# Fitting a helical minibinder to FAM136A

The site on FAM136A from Ectocarpus poses a problem of mixed chemistry. Its helices set nonpolar side chains among glutamines and charged groups, so a binder must negotiate oily and water-loving surfaces side by side. Our starting design is a minibinder of 63 residues that lays its second helix along this site.

Target sequence: MTEQDQQALQKGFQGLGDNIDRFYARPLQKAAYLCMSKCNDNSKMSSEAVAACMKRCEGPLQEINKVVQEEVGGLQNRMQRCAMDCAADAKDLIPAGAKEGDAVVERAMAQNIKCTSGCAKKHLALLPNIEAKIKAVAEMVAKSS

Starting binder sequence: TIKEIKKEIKEKKKELKKVKKKLKSSSSSSPSRSFELMLLVFYLSIQVEFLPAFFEFLVFFEP

Modelled complex:
């Protein structure tokens, strides 16, 4: 993977996180606070009933957090598998007894850099699809509250 | 060199551990802001396998 690929991945993941926070999580957090405020309006409720009420208010944000972890965790696993497959294929080019600096080792390293660059670009291109799924879930949970 | 490779990997693991700590404390006080830190954790977690130095480590130090 090149330095340009590293910067693109970092920017992509930071941008996804910023978008999720600003556009999907903060509105749901605001809704949760308003919901919790209503839980405390009735002085006749027991403290246990108030706590249970407030816990339910967090459901929509918890659902988004769960989906984000699942989608991004799945992407991470795929990227790691892709990089390990690249390394295995490149390592197969190196004969036993080869030394650091040998021409065959340099070629295998160049192949691995190209292969992992492909992994980075392929999975970076999936981030908009992941954001779209998170947006759809955010809209769904907002309607049901 | 080998020493430089091990140092680079160790520095990335230290940075990952530091960000995981921030995520835990941020999650407690500001759940909505934890997504930026969580995605930074995921980004840092995949960087090691993509390092050219990690490939050299696999070739010369893993059977």
């Amino acid at each position: 993977m090149t330095e340009q690929d590293q910067q693109a991945l970092q920017k992509g993941f930071q941008g996804l996180g910023d978008n999720i926070d600003r556009f999907y999580a903060r509105p749901l957090q605001k809704a949760a606070y308003l919901c919790m405020s209503k839980c405390n309006d009735n002085s006749k409720m027991s403290s246990e009933a108030v706590a249970a009420c407030m816990k339910r208010c967090e459901g929509p944000l918890q659902e988004i957090n769960k989906v984000v972890q699942e989608e991004v965790g799945g992407l991470q696993n795929r990227m790691q598998r892709c990089a390990m497959d690249c390394a295995a294929d490149a390592k197969d080019l190196i004969p036993a007894g080869a030394k650091e600096g040998d021409a065959v080792v340099e070629r295998a390293m160049a192949q691995n850099i190209k292969c992992t660059s492909g992994c980075a670009k392929k999975h970076l291109a999936l981030l908009p699809n992941i954001e779209a799924k998170i947006k759809a879930v955010a809209e769904m949970v907002a309607k049901s509250s | 060199t080998i020493k430089e490779i091990k140092k680079e990997i160790k520095e990335k693991k230290k940075e990952l551990k530091k960000v995981k700590k921030k995520l835990k404390s941020s999650s407690s006080s500001s759940p909505s802001r934890s997504f930026e830190l969580m995605l930074l954790v995921f980004y840092l977690s995949i960087q090691v396998e993509f390092l050219p130095a990690f490939f050299e480590f696999l070739v010369f130090f893993e059977p």

All structures and binding effects described here are computed predictions; none comes from an experiment. Every change is made in the binder, and each mutant is compared with the template, meaning the best design up to that point.

## The acidic patch and the later turns of the helix

With lysine in place of Glu36, the first mutant is a better predicted binder. The glutamate lies against target Gly17 and Asp18, with its negative charge close to both Asp18 and Asp21. Lysine touches both aspartates and forms a salt bridge with Asp18. Turning repulsion into attraction probably explains the gain, and Lys36 enters the template.

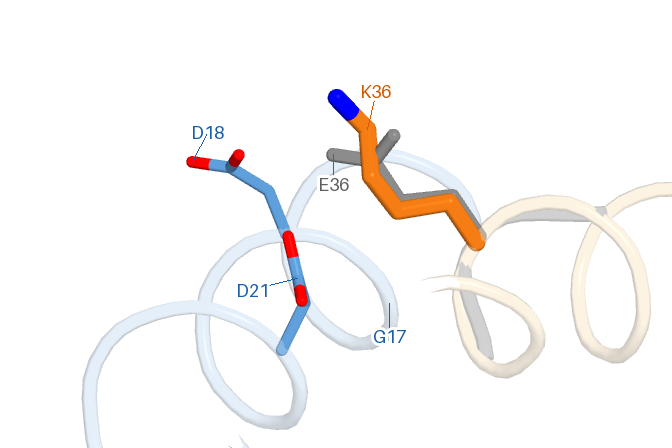
Lysine (orange) in place of Glu36 (gray), with target Gly17, Asp18 and Asp21 in blue. Only one of the repeated predictions is pictured each time, with dashes for its possible hydrogen bonds; the text follows the consensus of the predictions, so the two can differ.

The next mutant combines aspartate in place of Ile2, tyrosine in place of Phe50 and leucine in place of Phe60. It is a far poorer predicted binder and is dropped. In the template, Ile2 has no lasting target contact, Phe50 nestles among target Met1, Met79, Ala83, Thr116, Cys119 and Ala120, and Phe60 meets target Lys99, Glu100 and Val105. The mutant cannot be placed reliably on the target. A hydroxyl in the largely nonpolar pocket at position 50 is one suspect, but the three effects cannot be separated.

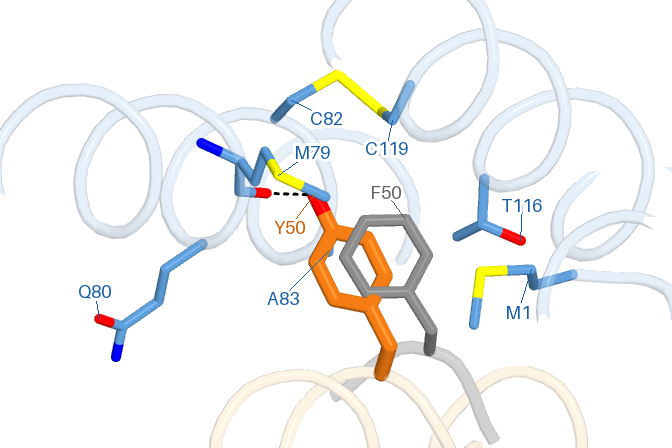
Tyrosine in place of Phe50, among target residues including Met1, Met79, Ala83, Thr116 and Cys119.

Valine in place of Pro52 gives a better predicted binder. Proline only grazes target Ile113, and valine has no consistent partner, so the effect looks indirect. Proline lacks the backbone NH that helical hydrogen bonding needs, and removing it may let the helix settle differently. Contacts do shift elsewhere: binder Phe42 gains target Phe13 and binder Glu49 gains a hydrogen bond to target Gln76, while binder Ser45 and Ile46 let go of target Gln80. Val52 is carried forward.

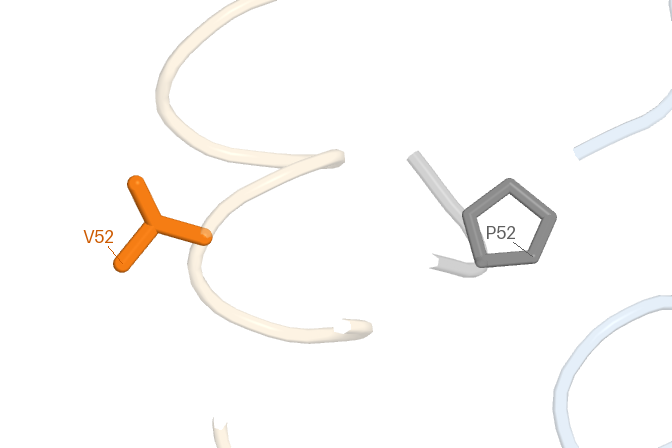
Valine in place of Pro52, with the old binder laid onto the new pose and no target residue near enough to draw.

## The middle of the interface and the binder's tail

Methionine in place of Phe42 makes a poorer predicted binder. The phenylalanine rests on target Phe13, Val72, Gly73 and Gln76, and methionine keeps most of these, exchanging Gly73 for Leu75. With such similar neighbours, the difference may lie in shape, since a rigid ring offers a broad face and gives up less freedom on binding. Phe42 stays.

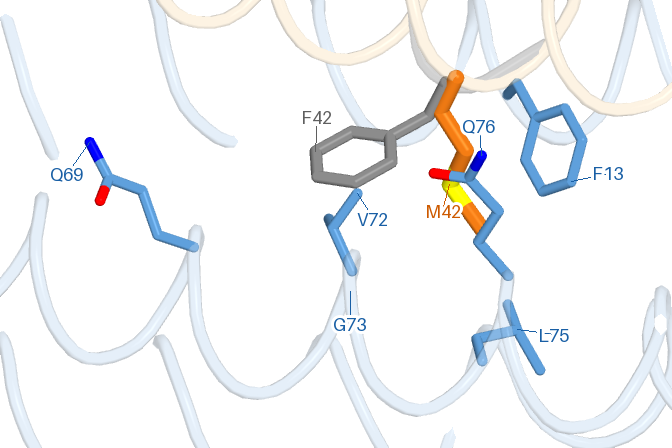
Methionine in place of Phe42, near target Phe13, Val72, Gly73, Leu75 and Gln76.

A mutant with arginine in place of Glu62 is about as good a predicted binder as the template and is not kept. The glutamate, in the binder's tail, sits near the like charge of target Glu100. Arginine removes that pairing but finds no stable contact. Repulsion may cost little in a loop that can move away into water.

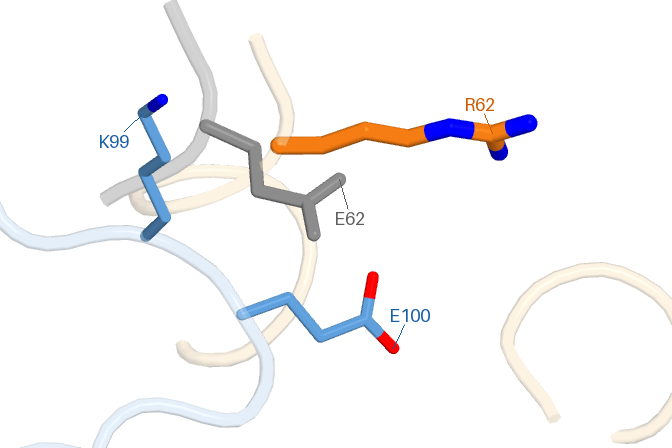
Arginine in place of Glu62, with target Lys99 and Glu100.

Putting leucine in place of Glu49 yields a poorer predicted binder. Glutamate lies against target Gln76 and Gln80 and hydrogen-bonds to Gln76, whereas leucine touches only Gln80. A hydrocarbon side chain cannot accept a hydrogen bond from a glutamine amide, which plausibly accounts for the loss. The template is unchanged.

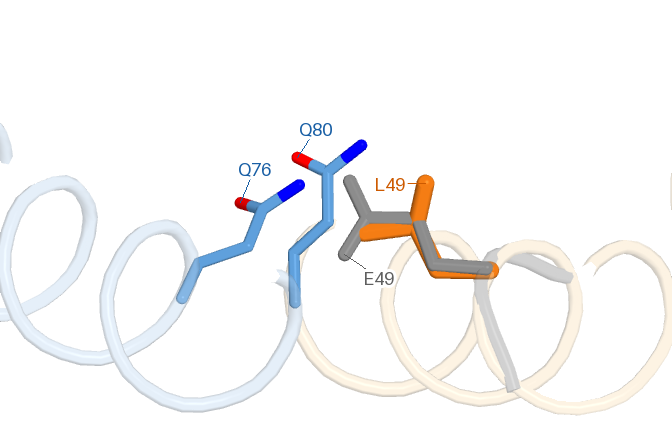
Leucine in place of Glu49, beside target Gln76 and Gln80.

## Around target Met79 and Phe13

With histidine in place of Phe50, the design is a poorer predicted binder. Phenylalanine reaches target Met1, Met79, Ala83, Thr116 and Cys119, and histidine retains only Met1. Both side chains are aromatic, but the smaller, more polar imidazole seems less suited to a pocket rich in sulfur and hydrocarbon. Phe50 remains.

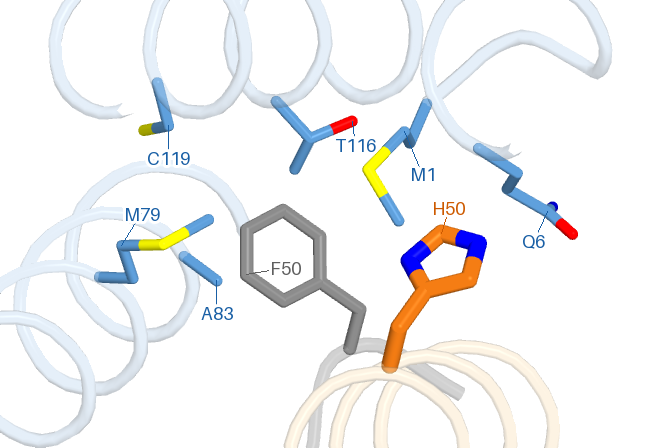
Histidine in place of Phe50, with target Met1, Met79, Ala83, Thr116 and Cys119.

Arginine in place of Ile46 produces a far poorer predicted binder. Isoleucine fits between target Phe13, Gln76 and Met79, while the mutant has no dependable bound arrangement to inspect. A long, charged side chain probably finds too little room here, and no opposite charge to repay the loss of its surrounding water. The change is discarded.

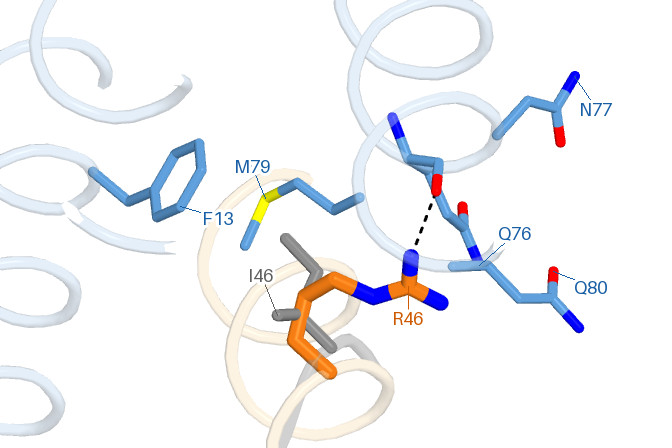
Arginine in place of Ile46, near target Phe13, Gln76, Met79 and Gln80.

The mutant carrying isoleucine in place of Tyr43 is a much poorer predicted binder. Both residues touch target Leu9, Gln10 and Phe13, but only tyrosine hydrogen-bonds to the backbone of target Gln6. Two turns along, binder Phe50 also loses target Thr116 and Cys119. Tyr43, which is retained, may therefore help seat the helix beyond its own neighbourhood.

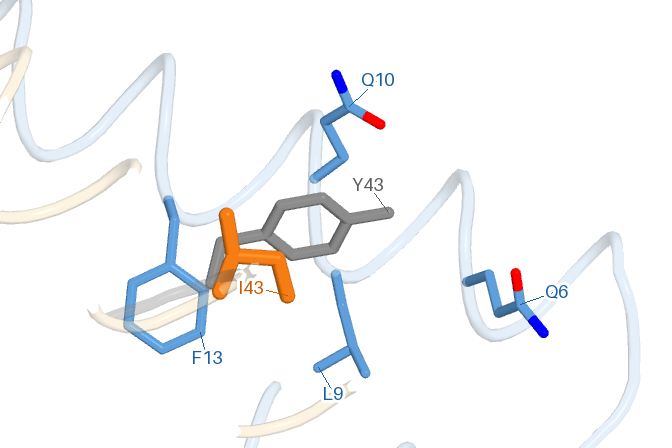
Isoleucine in place of Tyr43, with target Gln6, Leu9, Gln10 and Phe13.

## Along the binding helix and its flanking loops

Leucine in place of Phe35, leucine in place of Tyr43 and alanine in place of Phe57 together make a far poorer predicted binder. Phe35 spans target Ile20, Ala25, Ile64, Asn65 and Val68, of which leucine keeps only Val68. Leu43 loses target Phe13 and the hydrogen bond to Gln6. Phe57 covers target Ala90, Lys91, Ile94, Ala108 and Met109, a patch held by binder Phe55 in the starting design, while alanine touches only target Ala87. All three changes shrink the contact surface, so any could contribute, and none is kept.

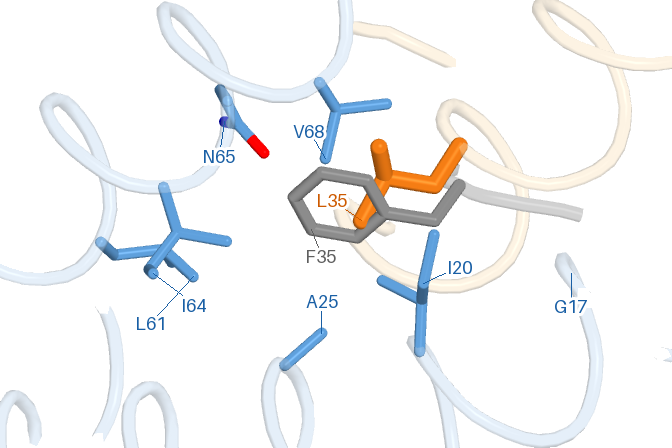
Leucine in place of Phe35, near target Ile20, Ala25, Ile64, Asn65 and Val68.

Asparagine in place of Ser30 leaves the design neither a better nor a poorer predicted binder. Neither residue makes a lasting target contact from this loop, so exchanging one small polar group for another has little to act on. The template keeps serine.

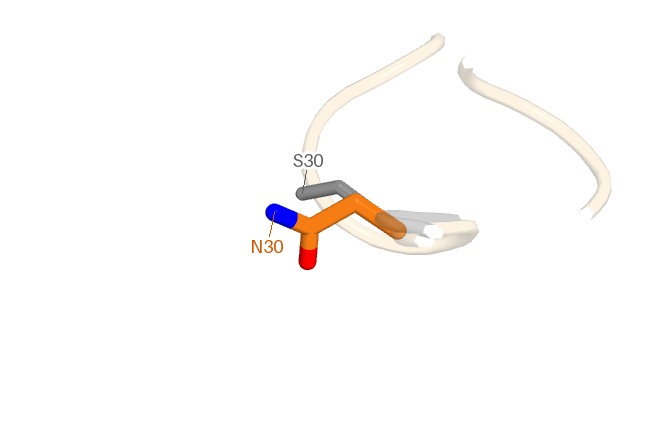
Asparagine in place of Ser30, with no target residue close enough to show.

Another mutant has threonine in place of Glu49, threonine in place of Phe50 and histidine in place of Glu62, and is a far poorer predicted binder. Thr49 hydrogen-bonds to target Gln80 instead of Gln76, and His62 gains a hydrogen bond to target Glu100, but Thr50 touches only target Met1. The vacated pocket is a likely cause, given the result with histidine at position 50, although the other changes may share in it. All three are dropped.

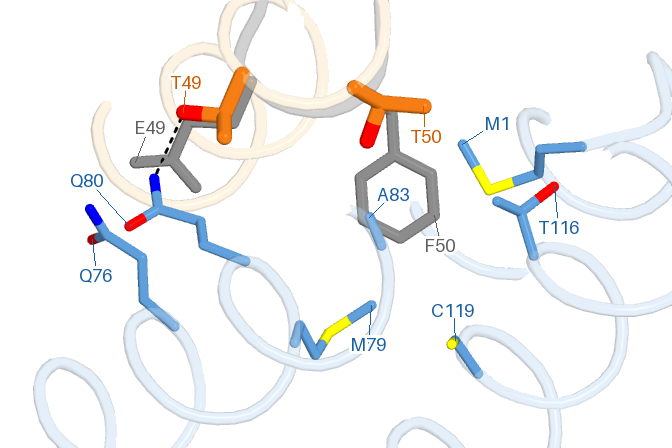
Threonines in place of Phe50 and Glu49, with target Met1, Gln76, Met79, Gln80, Ala83, Thr116 and Cys119.

Isoleucine in place of Phe61 results in a better predicted binder. Old and new side chains both meet target Ile94, Glu100 and Val105, so their own contacts do not explain the gain. Neighbouring binder Phe60 now reaches target Ile94, hinting that the smaller residue lets this end fit more closely. Ile61 joins the template.

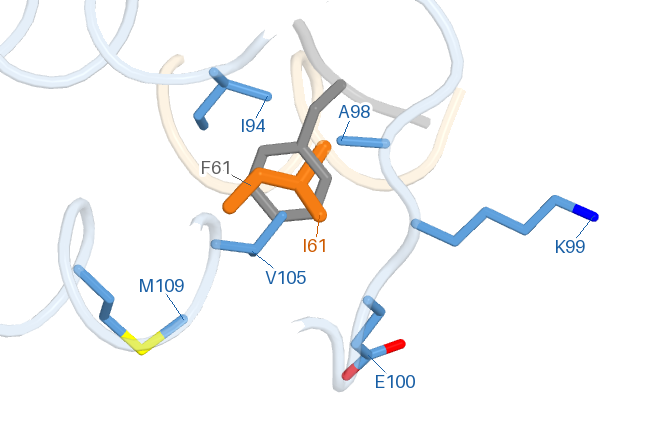
Isoleucine in place of Phe61, near target Ile94, Glu100, Val105 and Met109.

With valine in place of Ser32, the mutant is a poorer predicted binder. Serine touches target Ala25 and Gln29, and valine keeps both while adding Arg26, so lost contacts are not the explanation. A branched, nonpolar residue may be awkward near the start of the helix and beside polar target groups. Ser32 is retained.

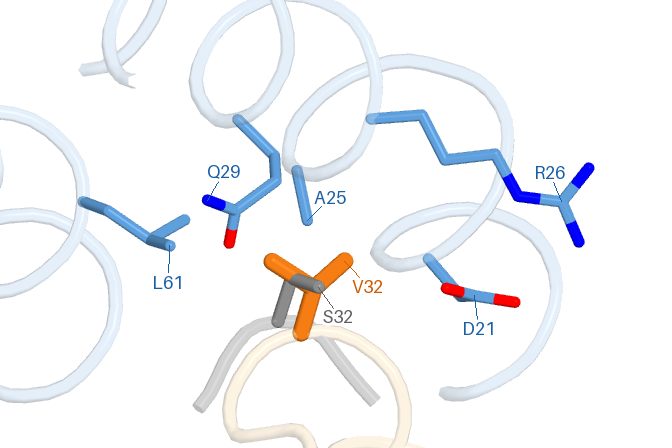
Valine in place of Ser32, beside target Ala25, Arg26 and Gln29.

## The central face and its polar borders

Aspartate in place of Leu39 makes the design a far poorer predicted binder. Leucine sits among target Phe13, Leu16, Gly17 and Val72, and no trustworthy complex emerges for the mutant. Burying a carboxylate among these nonpolar residues would be expected to strip away its water with little in return. Leu39 stays.

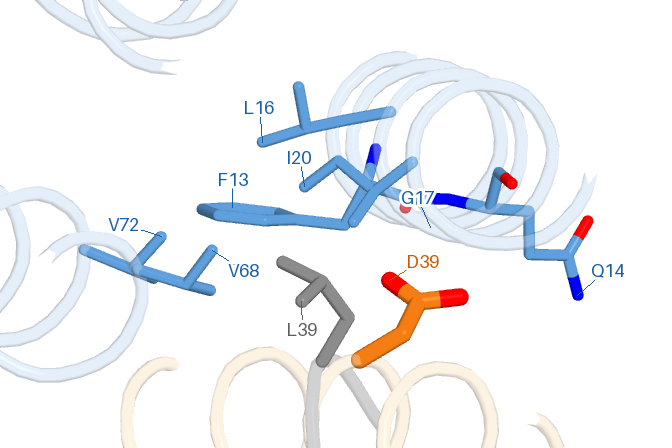
Aspartate in place of Leu39, among target Phe13, Leu16, Gly17 and Val72.

Tyrosine in place of Ile46 gives a much poorer predicted binder and is set aside. The ring keeps target Met79 and reaches target Met1, but gives up Phe13 and Gln76. The disturbance spreads, as binder Met38, Phe42 and Phe50 lose target Val68, Phe13 and Met79, respectively. Taken with the arginine result, this suggests a space suited to a compact nonpolar side chain.

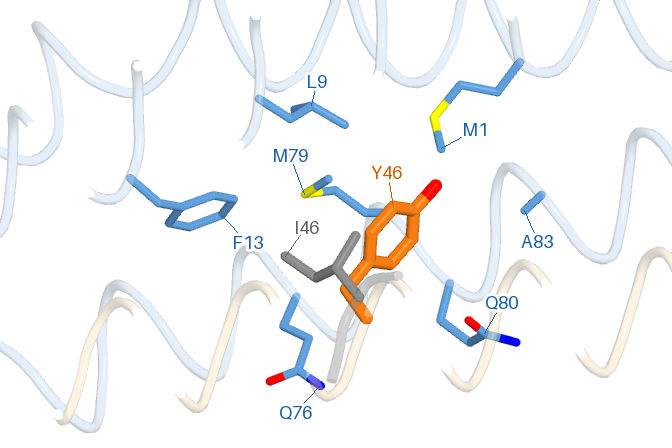
Tyrosine in place of Ile46, with target Met1, Phe13, Gln76 and Met79.

Given lysine in place of Arg33, the design is much the same as a predicted binder. Either side chain only brushes target Asp21, and the positive charge is preserved, so the interface is scarcely altered. Arginine remains in the template.

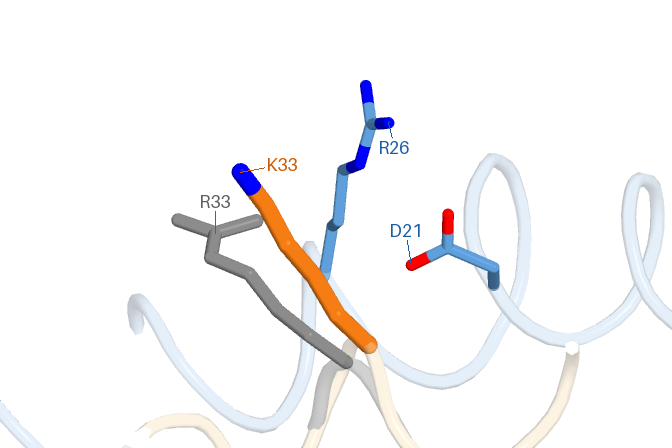
Lysine in place of Arg33, near target Asp21 and Arg26.

Combining methionine in place of Thr1, leucine in place of Met38 and aspartate in place of Glu49 produces a better predicted binder, and all three changes are kept. Binder position 1 has no persistent target contact before or after. Leu38 holds on to target Gln69 but loses Val68. In the current template, Glu49 touches target Gln80 and no longer hydrogen-bonds to Gln76; the shorter aspartate restores that bond. This is a plausible source of the gain, though no mutant tests it alone.

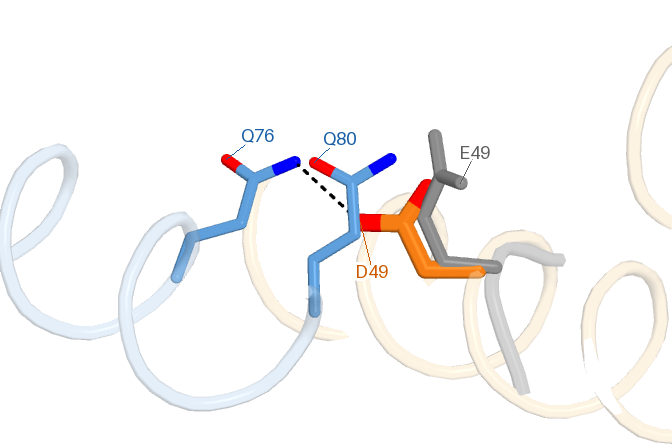
Aspartate in place of Glu49, beside target Gln76 and Gln80.

## The whole interface

That last mutant is the best design overall and a far better predicted binder than the start, with a confidently modelled interface. It carries Met1, Lys36, Leu38, Asp49, Val52 and Ile61 as its changes.

Final binder sequence: MIKEIKKEIKEKKKELKKVKKKLKSSSSSSPSRSFKLLLLVFYLSIQVDFLVAFFEFLVFIEP

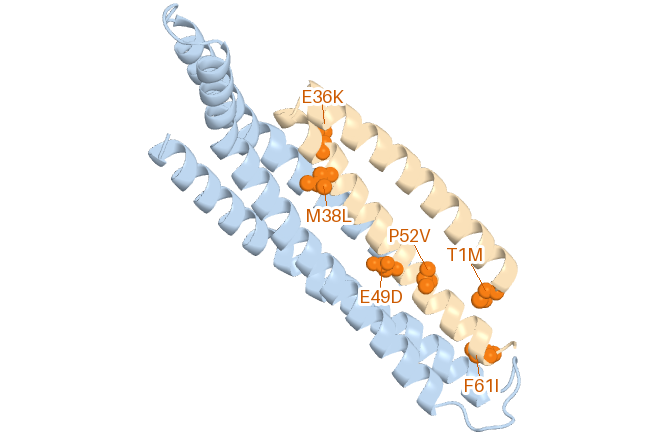
The final complex, with the target in pale blue, the binder in pale orange and side chains that differ from the start as orange spheres.

The predictions favor a helix with a nonpolar stripe built on binder Leu39, Phe42, Tyr43, Ile46 and Phe50. Positions 39 and 46 suit compact aliphatic side chains beside target Phe13, and positions 42 and 50 suit phenyl rings. Position 43 favors tyrosine, which both covers nonpolar surface and hydrogen-bonds to the target backbone. Binder Phe35 and Phe57 extend the stripe in the model, although neither is tested alone.

Around this core, the predictions favor a positive charge at binder position 36, facing target Asp18 and Asp21, and a hydrogen-bond acceptor at 49 that can reach target Gln76. They also prefer serine to valine at 32, valine to proline at 52 and isoleucine to phenylalanine at 61. The things to avoid are charge within the nonpolar stripe, extra bulk at 46, smaller or more polar replacements for the central rings, and an acidic side chain facing the target's pair of aspartates.